Client: The target is the small subunit of an archaeal acetolactate synthase: MNKMSGNTVAFILSLTVEDKPGVMERISRIFARRSINIDSITVGRISPGVSRIILSFKTEPDEARFVSSLLRKMFLVKSVDRLDPDNSVTRELAIVKFKTPDREAKLQVLKVLDEMGARILYTELSYIIAELTGSPSRIDEVLSKLSSYAFEFARSGIAAINL

The starting design is an 88-residue minibinder: NNSGEIEVDIKKVYEEDMGRLIVVLRNAEGNVAALFALIDYLWEVGELESLPARTEGDTIYIDIEMSKEDVDRVDEDELRRRIREAGQ

Predicted starting complex, target first:
């Protein structure tokens, strides 16, 4: 039975960590031992020797609370904050290649990209490379609308801050 | 000057066998509508041999190989007007 039937909730954690070798391995090990897939992980330096890690994942609320407690106990982790989806902002960047084998395909892709506020990075006769920015769900929406055209993409992962 | 209007520079180049159309769109910021207008116009003119367009900063650089006849058929003033209208 698939456990996604309503027990699984999306979580975003913001960690402040010391920027030392091995911190990412230890974080990943906690999630692996709990059998929780990390949907997105981003790391950025916020000051000398200190980085912020944004983790997104889905699990049961009790499991998320337990994982958060394990993360807070790590020596190199200075703080763990859960971001409130109703009181935070999230953004993601994606670079996507869209196949456009003829005029009609190219114009259709361009029309959707324009409506979604994308930015054209490069084109050729048979494809377009575009930059998408927005919430993760907004990027999912664009990719869904253009699913038959999108053939290669890379997503940055989530940046997020509480309000 | 970032008045919000796209600046369009167009240059026609004639080589032995083919022509080229060089278009530089400044203050464009990767503008999809402006690029759409350009591509749509050029397809009205003729078949395209290539379509390399690249965004660098606020500028889109385009250098398209076309037949000499098709280059001659490009109305620079009309193309400039279409791009600017679409990009607003």
């Amino acid at each position: 039975m698939n456990k996604m039937s309503g027990n699984t909730v999306a979580f975003i954690l913001s960690l402040t960590v010391e920027d030392k070798p091995g911190v990412m391995e230890r974080i990943s090990r906690i999630f692996a031992r709990r059998s929780i897939n990390i949907d997105s992980i981003t790391v950025g330096r916020i000051s000398p020797g200190v980085s912020r890690i944004i983790l997104s994942f889905k699990t049961e609320p009790d499991e998320a609370r337990f994982v958060s407690s394990l993360l807070r106990k790590m020596f190199l982790v200075k703080s763990v904050d859960r971001l409130d989806p109703d009181n935070s902002v999230t953004r993601e960047l994606a670079i996507v290649k869209f196949k456009t084998p003829d005029r009609e395909a190219k114009l259709q892709v361009l029309k959707v990209l324009d409506e979604m506020g994308a930015r054209i990075l490069y084109t050729e006769l048979s494809y377009i490379i575009a930059e998408l920015t927005g919430s993760p769900s907004r990027i999912d929406e664009v990719l869904s609308k253009l699913s038959s055209y999108a053939f290669e993409f890379a997503r940055s992962g989530i940046a997020a801050i509480n309000l | 000057n970032n008045s919000g209007e796209i600046e369009v520079d167009i240059k026609k180049v004639y080589e032995e066998d083919m022509g080229r159309l060089i278009v530089v769109l400044r203050n464009a910021e990767g503008n999809v509508a402006a690029l759409f207008a350009l591509i749509d116009y050029l397809w009205e003119v003729g078949e395209l041999e290539s379509l390399p367009a690249r965004t660098e900063g606020d500028t889109i650089y385009i250098d398209i190989e076309m037949s000499k006849e098709d280059v001659d058929r490009v109305d620079e003033d009309e193309l400039r007007r279409r791009i600017r209208e679409a990009g607003q």

Where do they meet?

Consultant: At a target helix, from Arg103 to Asp114, and the neighbouring strand, from Arg119 to Glu124, with Leu125 just beyond. The binder lays its first helix mainly against the target's helix and pairs its third strand with the target's strand. Below, residues numbered above 100 always belong to the target. All structures and binding effects here are inferred by computation, not observed. Each round is compared with the template, the best design so far.

Client: What does the first round, Leu51Tyr, do?

Consultant: The predicted effect is strongly negative. Leu51, in the binder's third strand, rests against the target's Lys106 and Leu125 and makes backbone hydrogen bonds to Thr123 and Glu124. The tyrosine variant has no reliable docked structure, so its contacts are unknown. A long ring with a polar tip may fit poorly where leucine sits.

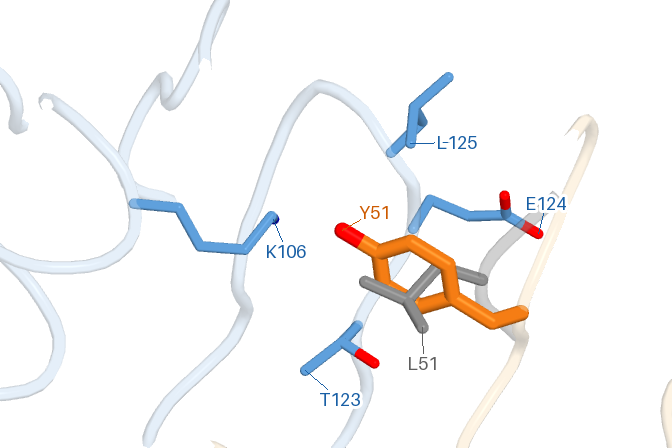
Leu51Tyr beside the target's Lys106, Thr123, Glu124 and Leu125, with the old side chain gray, the new one orange and target residues blue. Here and below, any dashes link polar atoms that lie close in one sampled model; a bond that most other predictions lack is treated as absent in the text.

Client: And Gly30Ala?

Consultant: It scores below the template. Gly30 lies in the loop before the binder's helix and shares a backbone hydrogen bond with the target's Ile120. With alanine, the binder's placement becomes uncertain. Glycine allows backbone angles that other residues resist, and this loop may depend on that freedom.

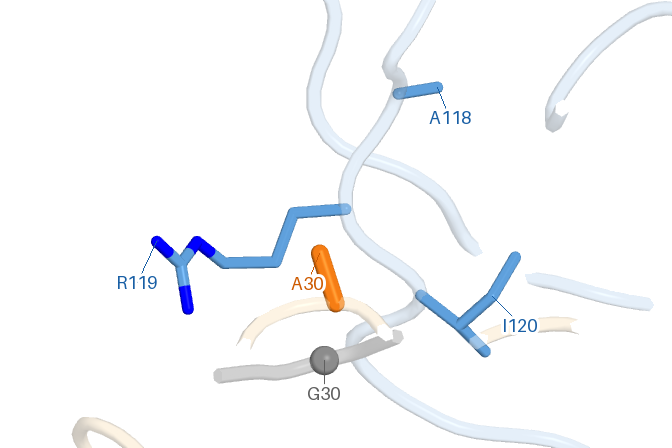
Gly30Ala near the target's Ala118, Arg119 and Ile120.

Client: What about its neighbour, with Glu29Gln?

Consultant: Predicted binding is weaker, and no convincing complex emerges. Glu29 hydrogen-bonds to the target's Arg119 through its backbone, which glutamine could also do, so that contact does not explain the loss. Perhaps the negative charge helps near the arginine.

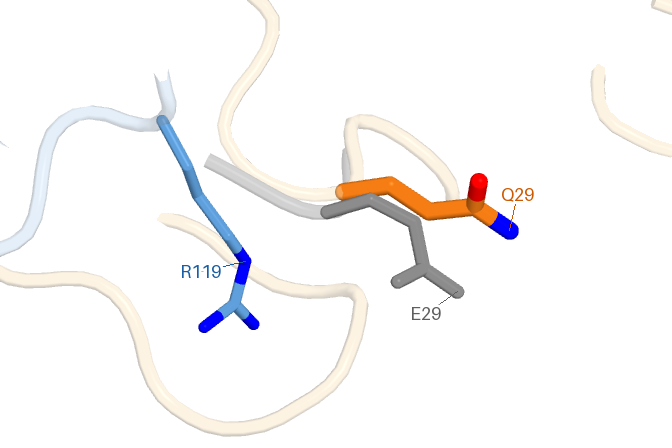
Glu29Gln next to the target's Arg119.

Client: How does Leu51Pro fare?

Consultant: It is predicted to be highly deleterious, with no dependable binding arrangement. Proline lacks a backbone NH and bends strands, which could disturb the bonds to Thr123 and Glu124. It also lacks leucine's reach toward Lys106 and Leu125.

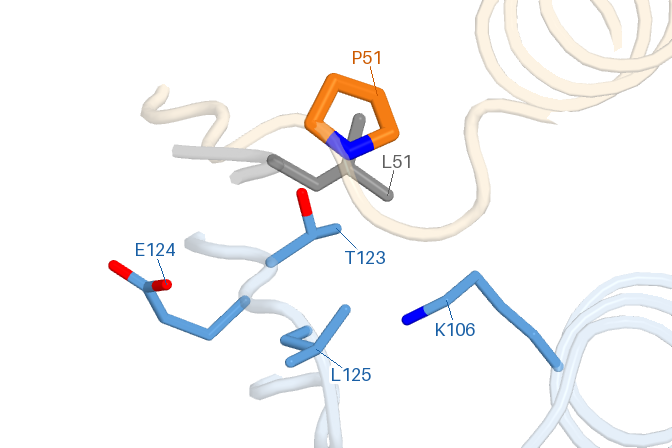
Leu51Pro with the target's Lys106, Thr123, Glu124 and Leu125.

Client: What happens with Ala33Arg?

Consultant: The replacement is predicted to be neutral, so the template stays. Ala33, on the binder's helix, only grazes the target's Asp114, whereas arginine lies against it and forms a salt bridge. An exposed ion pair may gain little once it has displaced water and immobilised a flexible side chain.

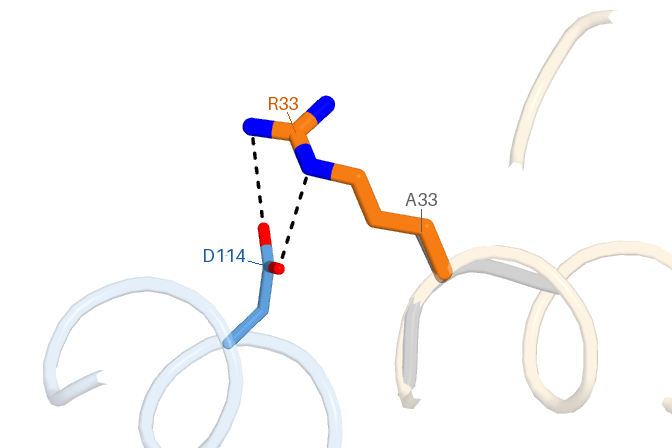
Ala33Arg beside the target's Asp114.

Client: And Leu51Val?

Consultant: That brings a large predicted loss, and the complex cannot be modelled with confidence. Valine is hydrophobic and suits strands, but it is a carbon shorter. With tyrosine and proline also losing, I infer that the space by Lys106 and Leu125 needs leucine's particular length and shape.

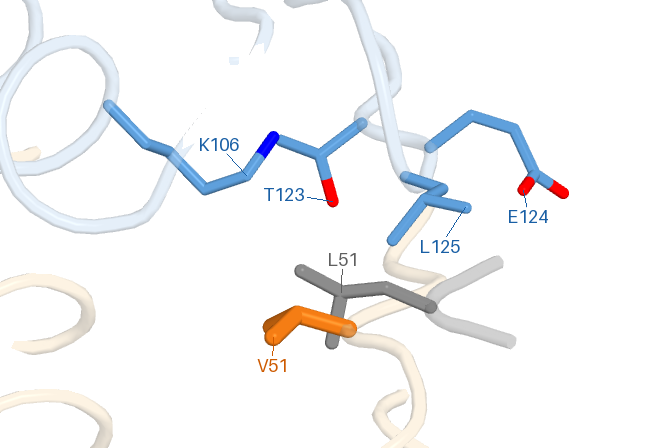
Leu51Val among the target's Lys106, Thr123, Glu124 and Leu125.

Client: What does Val32Leu do?

Consultant: It scores far below the template. Val32, early in the binder's helix, nestles among the target's Leu110, Leu113, Asp114 and Ile120, a largely hydrophobic patch between helix and strand. The leucine variant finds no well-defined position on the target. Its different branching and longer reach may spoil a snug fit.

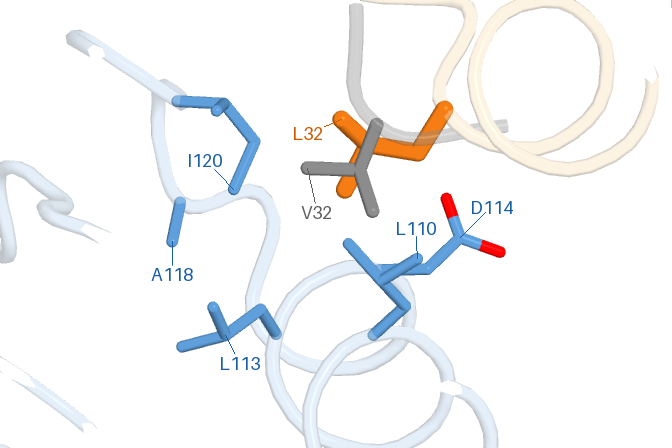
Val32Leu with the target's Leu110, Leu113, Asp114, Ala118 and Ile120.

Client: How about Gly30Val?

Consultant: Predicted binding is much weaker, with no trustworthy model of the complex. The loss exceeds alanine's, consistent with a loop that has little room for a side chain, particularly a branched one, where its backbone meets Ile120.

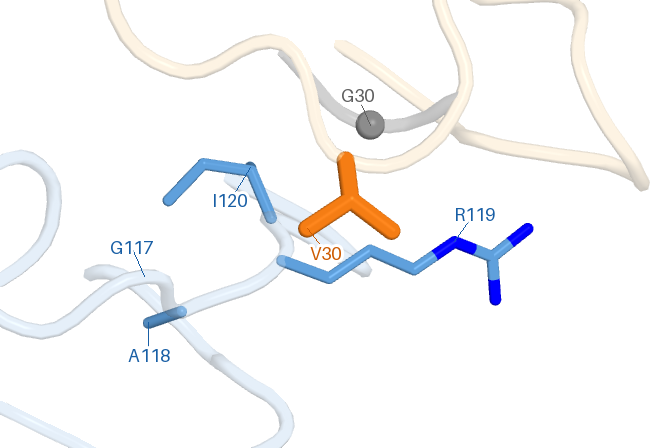
Gly30Val laid onto the earlier design's pose, near the target's Gly117, Ala118, Arg119 and Ile120.

Client: What comes of Thr55Val?

Consultant: The predicted effect is negative. Thr55, in the binder's third strand, pairs its backbone with the target's Leu121 and leans against that residue, while its hydroxyl bonds to the backbone of Ile120. Valine has nearly the same shape but no hydroxyl. Its docking is uncertain, though that missing bond is a plausible cause.

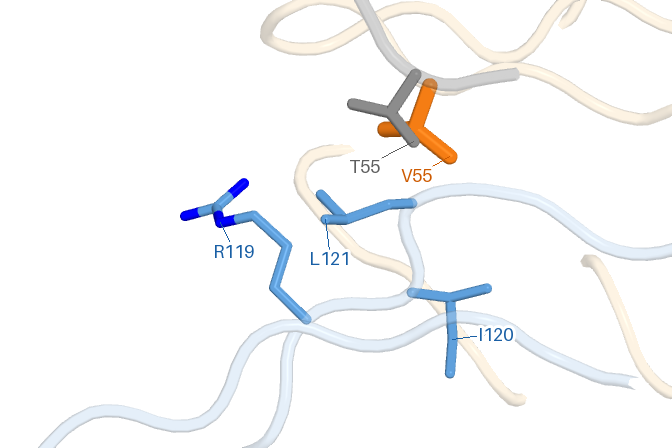
Thr55Val beside the target's Arg119, Ile120 and Leu121.

Client: And Leu48Tyr?

Consultant: This is predicted to be strongly deleterious. Leu48, in the loop after the binder's helix, makes a hydrophobic contact with the target's Leu125. The tyrosine variant has no settled position on the target. The ring may crowd that contact or distort the loop, but the cause is unclear.

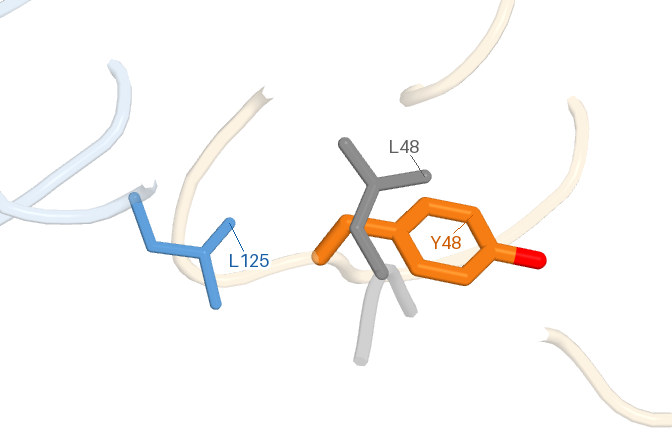
Leu48Tyr laid onto the earlier design's pose, beside the target's Leu125.

Client: Where does Val32Phe land?

Consultant: It scores below the template, again without a reliable complex. The patch around Leu110, Leu113 and Ile120 seems to prefer compact valine to either larger residue. Phenylalanine loses less than leucine, however, so size alone cannot explain the order.

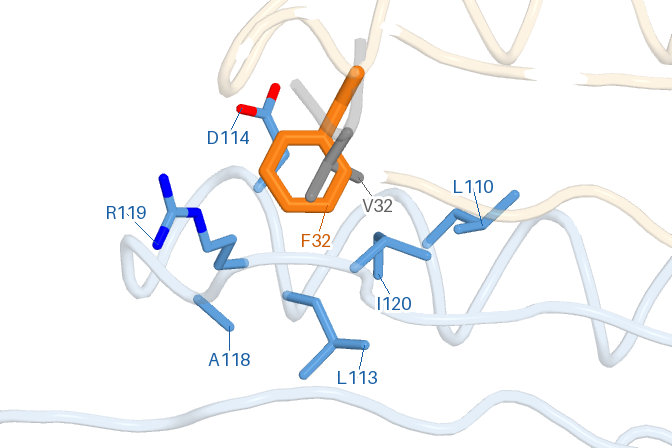
Val32Phe with the target's Leu110, Leu113, Asp114, Ala118, Arg119 and Ile120.

Client: What about Ala33Ser?

Consultant: Predicted binding is essentially unchanged, and the template remains the starting design. Serine turns alanine's glancing contact with Asp114 into a hydrogen bond. As with arginine, a new polar interaction here seems to be worth about as much as the interactions with water it replaces.

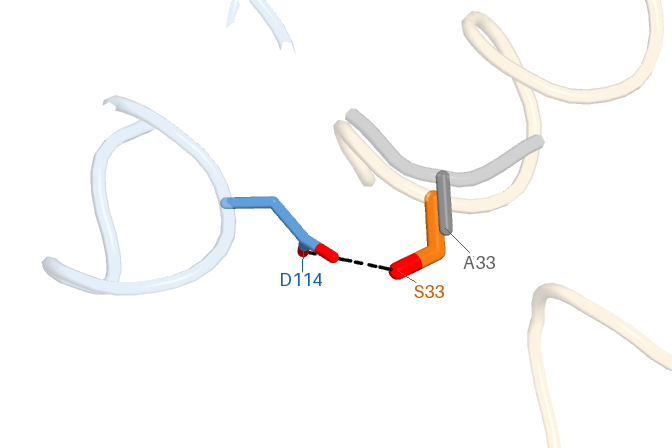
Ala33Ser next to the target's Asp114.

Client: What does Ala53Gly do?

Consultant: It gives a large predicted gain and becomes the template. Ala53, in the binder's third strand, presses against the target's Thr123 and hydrogen-bonds to it through the backbone. Glycine keeps the backbone-to-backbone pairing but gives up the packing and a further hydrogen bond. On the binder's helix, Asp40 takes over from Trp43 in touching the target's Leu107. Fewer local contacts do not themselves explain a gain, but removing the methyl may relieve crowding and let the binder settle differently.

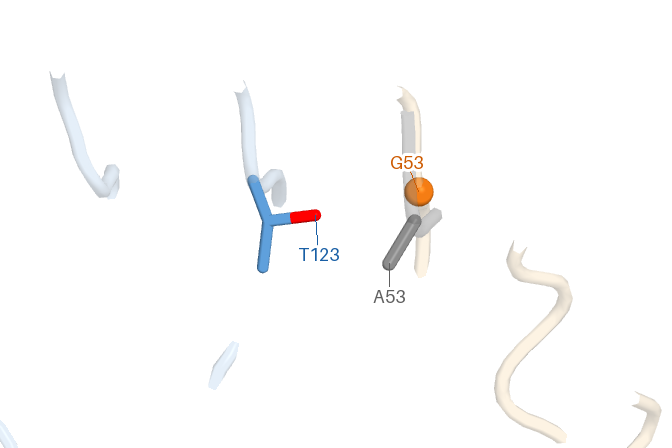
Ala53Gly opposite the target's Thr123.

Client: How does Asn2Ser compare with that template?

Consultant: The predicted effect is negligible, so it is not kept. Position 2 is near the binder's N-terminus, and neither residue makes a lasting contact with the target there.

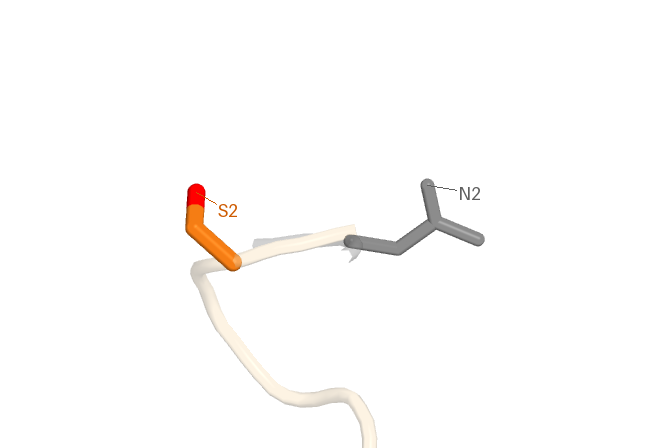
Asn2Ser, shown with the old binder laid onto the new pose and no target residue close enough to draw.

Client: And Gly57Trp?

Consultant: Predicted binding is far weaker. In the current template, Gly57, in the loop after the third strand, only brushes the target's Arg119. With tryptophan, the position makes a backbone hydrogen bond to it, so the contacts do not account for the loss. A bulky residue in place of glycine may strain the binder's own turn.

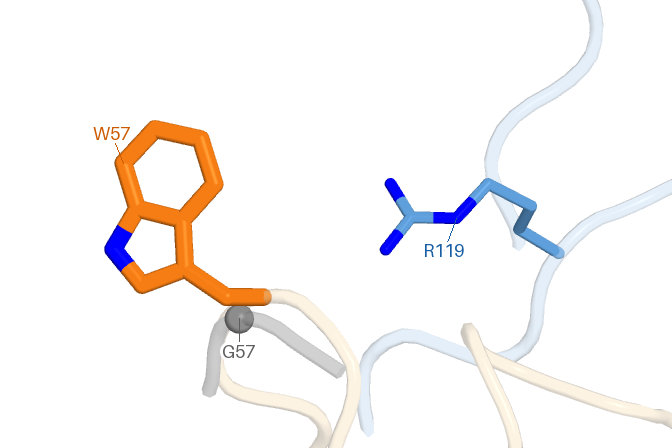
Gly57Trp near the target's Arg119.

Client: What happens with Thr55Asp?

Consultant: There is a predicted loss. Aspartate retains the backbone pairing and packing with Leu121 but drops the hydrogen bond to Ile120's backbone. Neither valine nor aspartate has threonine's hydroxyl, which suggests that this group matters and that similar shape or mere polarity cannot replace it.

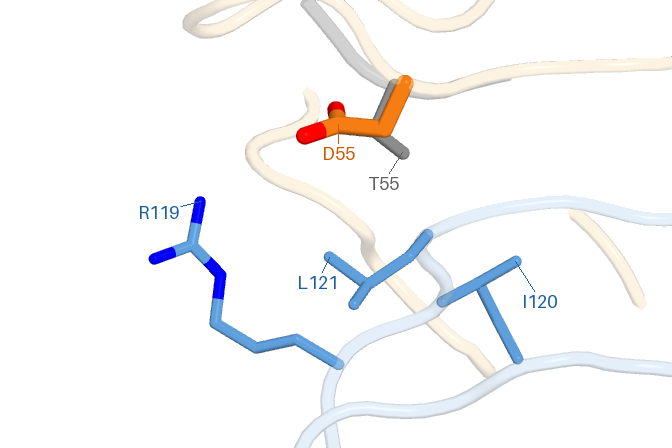
Thr55Asp with the target's Arg119, Ile120 and Leu121.

Client: What about Pro52Ile?

Consultant: It is predicted to be beneficial and becomes the template. Pro52, in the binder's third strand, sits against the target's Glu124, whereas isoleucine rests on Tyr122. Trp43 also regains its contact with Leu107, and Asp40 gives that contact up. Isoleucine favors strands and offers a hydrophobic surface to the tyrosine ring, and either property could contribute.

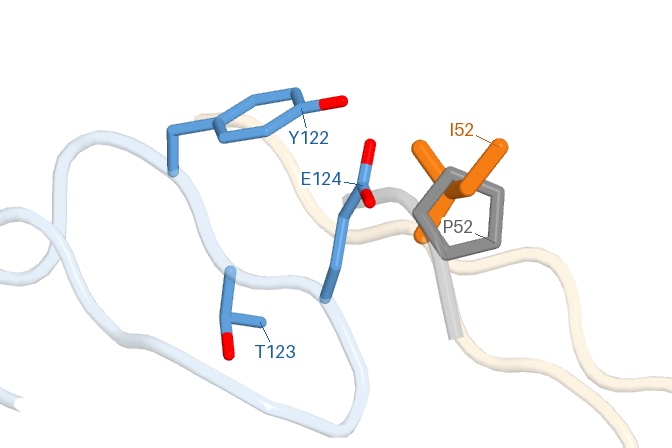
Pro52Ile beside the target's Tyr122, Thr123 and Glu124.

Client: Which design is best overall?

Consultant: The one carrying Ala53Gly and Pro52Ile, which scores far above the start and has a confidently predicted interface. Its sequence is: NNSGEIEVDIKKVYEEDMGRLIVVLRNAEGNVAALFALIDYLWEVGELESLIGRTEGDTIYIDIEMSKEDVDRVDEDELRRRIREAGQ

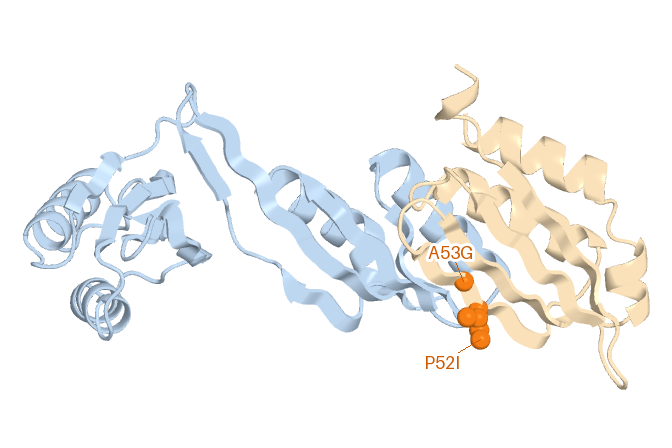
The whole final complex, with the target pale blue, the binder pale orange and side chains that differ from the start as orange spheres.

Client: So what does this target want from a binder?

Consultant: The predictions favor a strand paired with the target's strand, beside a helix that covers its hydrophobic face. Along the binder's strand, they favor Leu51 against Lys106 and Leu125, hydrophobic Ile52 on Tyr122, Gly53 opposite Thr123, and Thr55 pairing with Leu121 while its hydroxyl reaches Ile120. On the helix, compact Val32 suits the patch around Leu110, Leu113 and Ile120. Leu35, Phe36, Ile39 and Trp43 extend that packing, though no round tests them. In the loops, the predictions favor acidic Glu29, glycine at 30 and 57, and Leu48 against Leu125.

They argue against larger side chains at 30, 32, 48 and 57, reshaping Leu51, and removing the hydroxyl at 55. Adding polar contacts from position 33 to Asp114 brings no clear predicted benefit, so close fit appears to matter more here than extra bonds.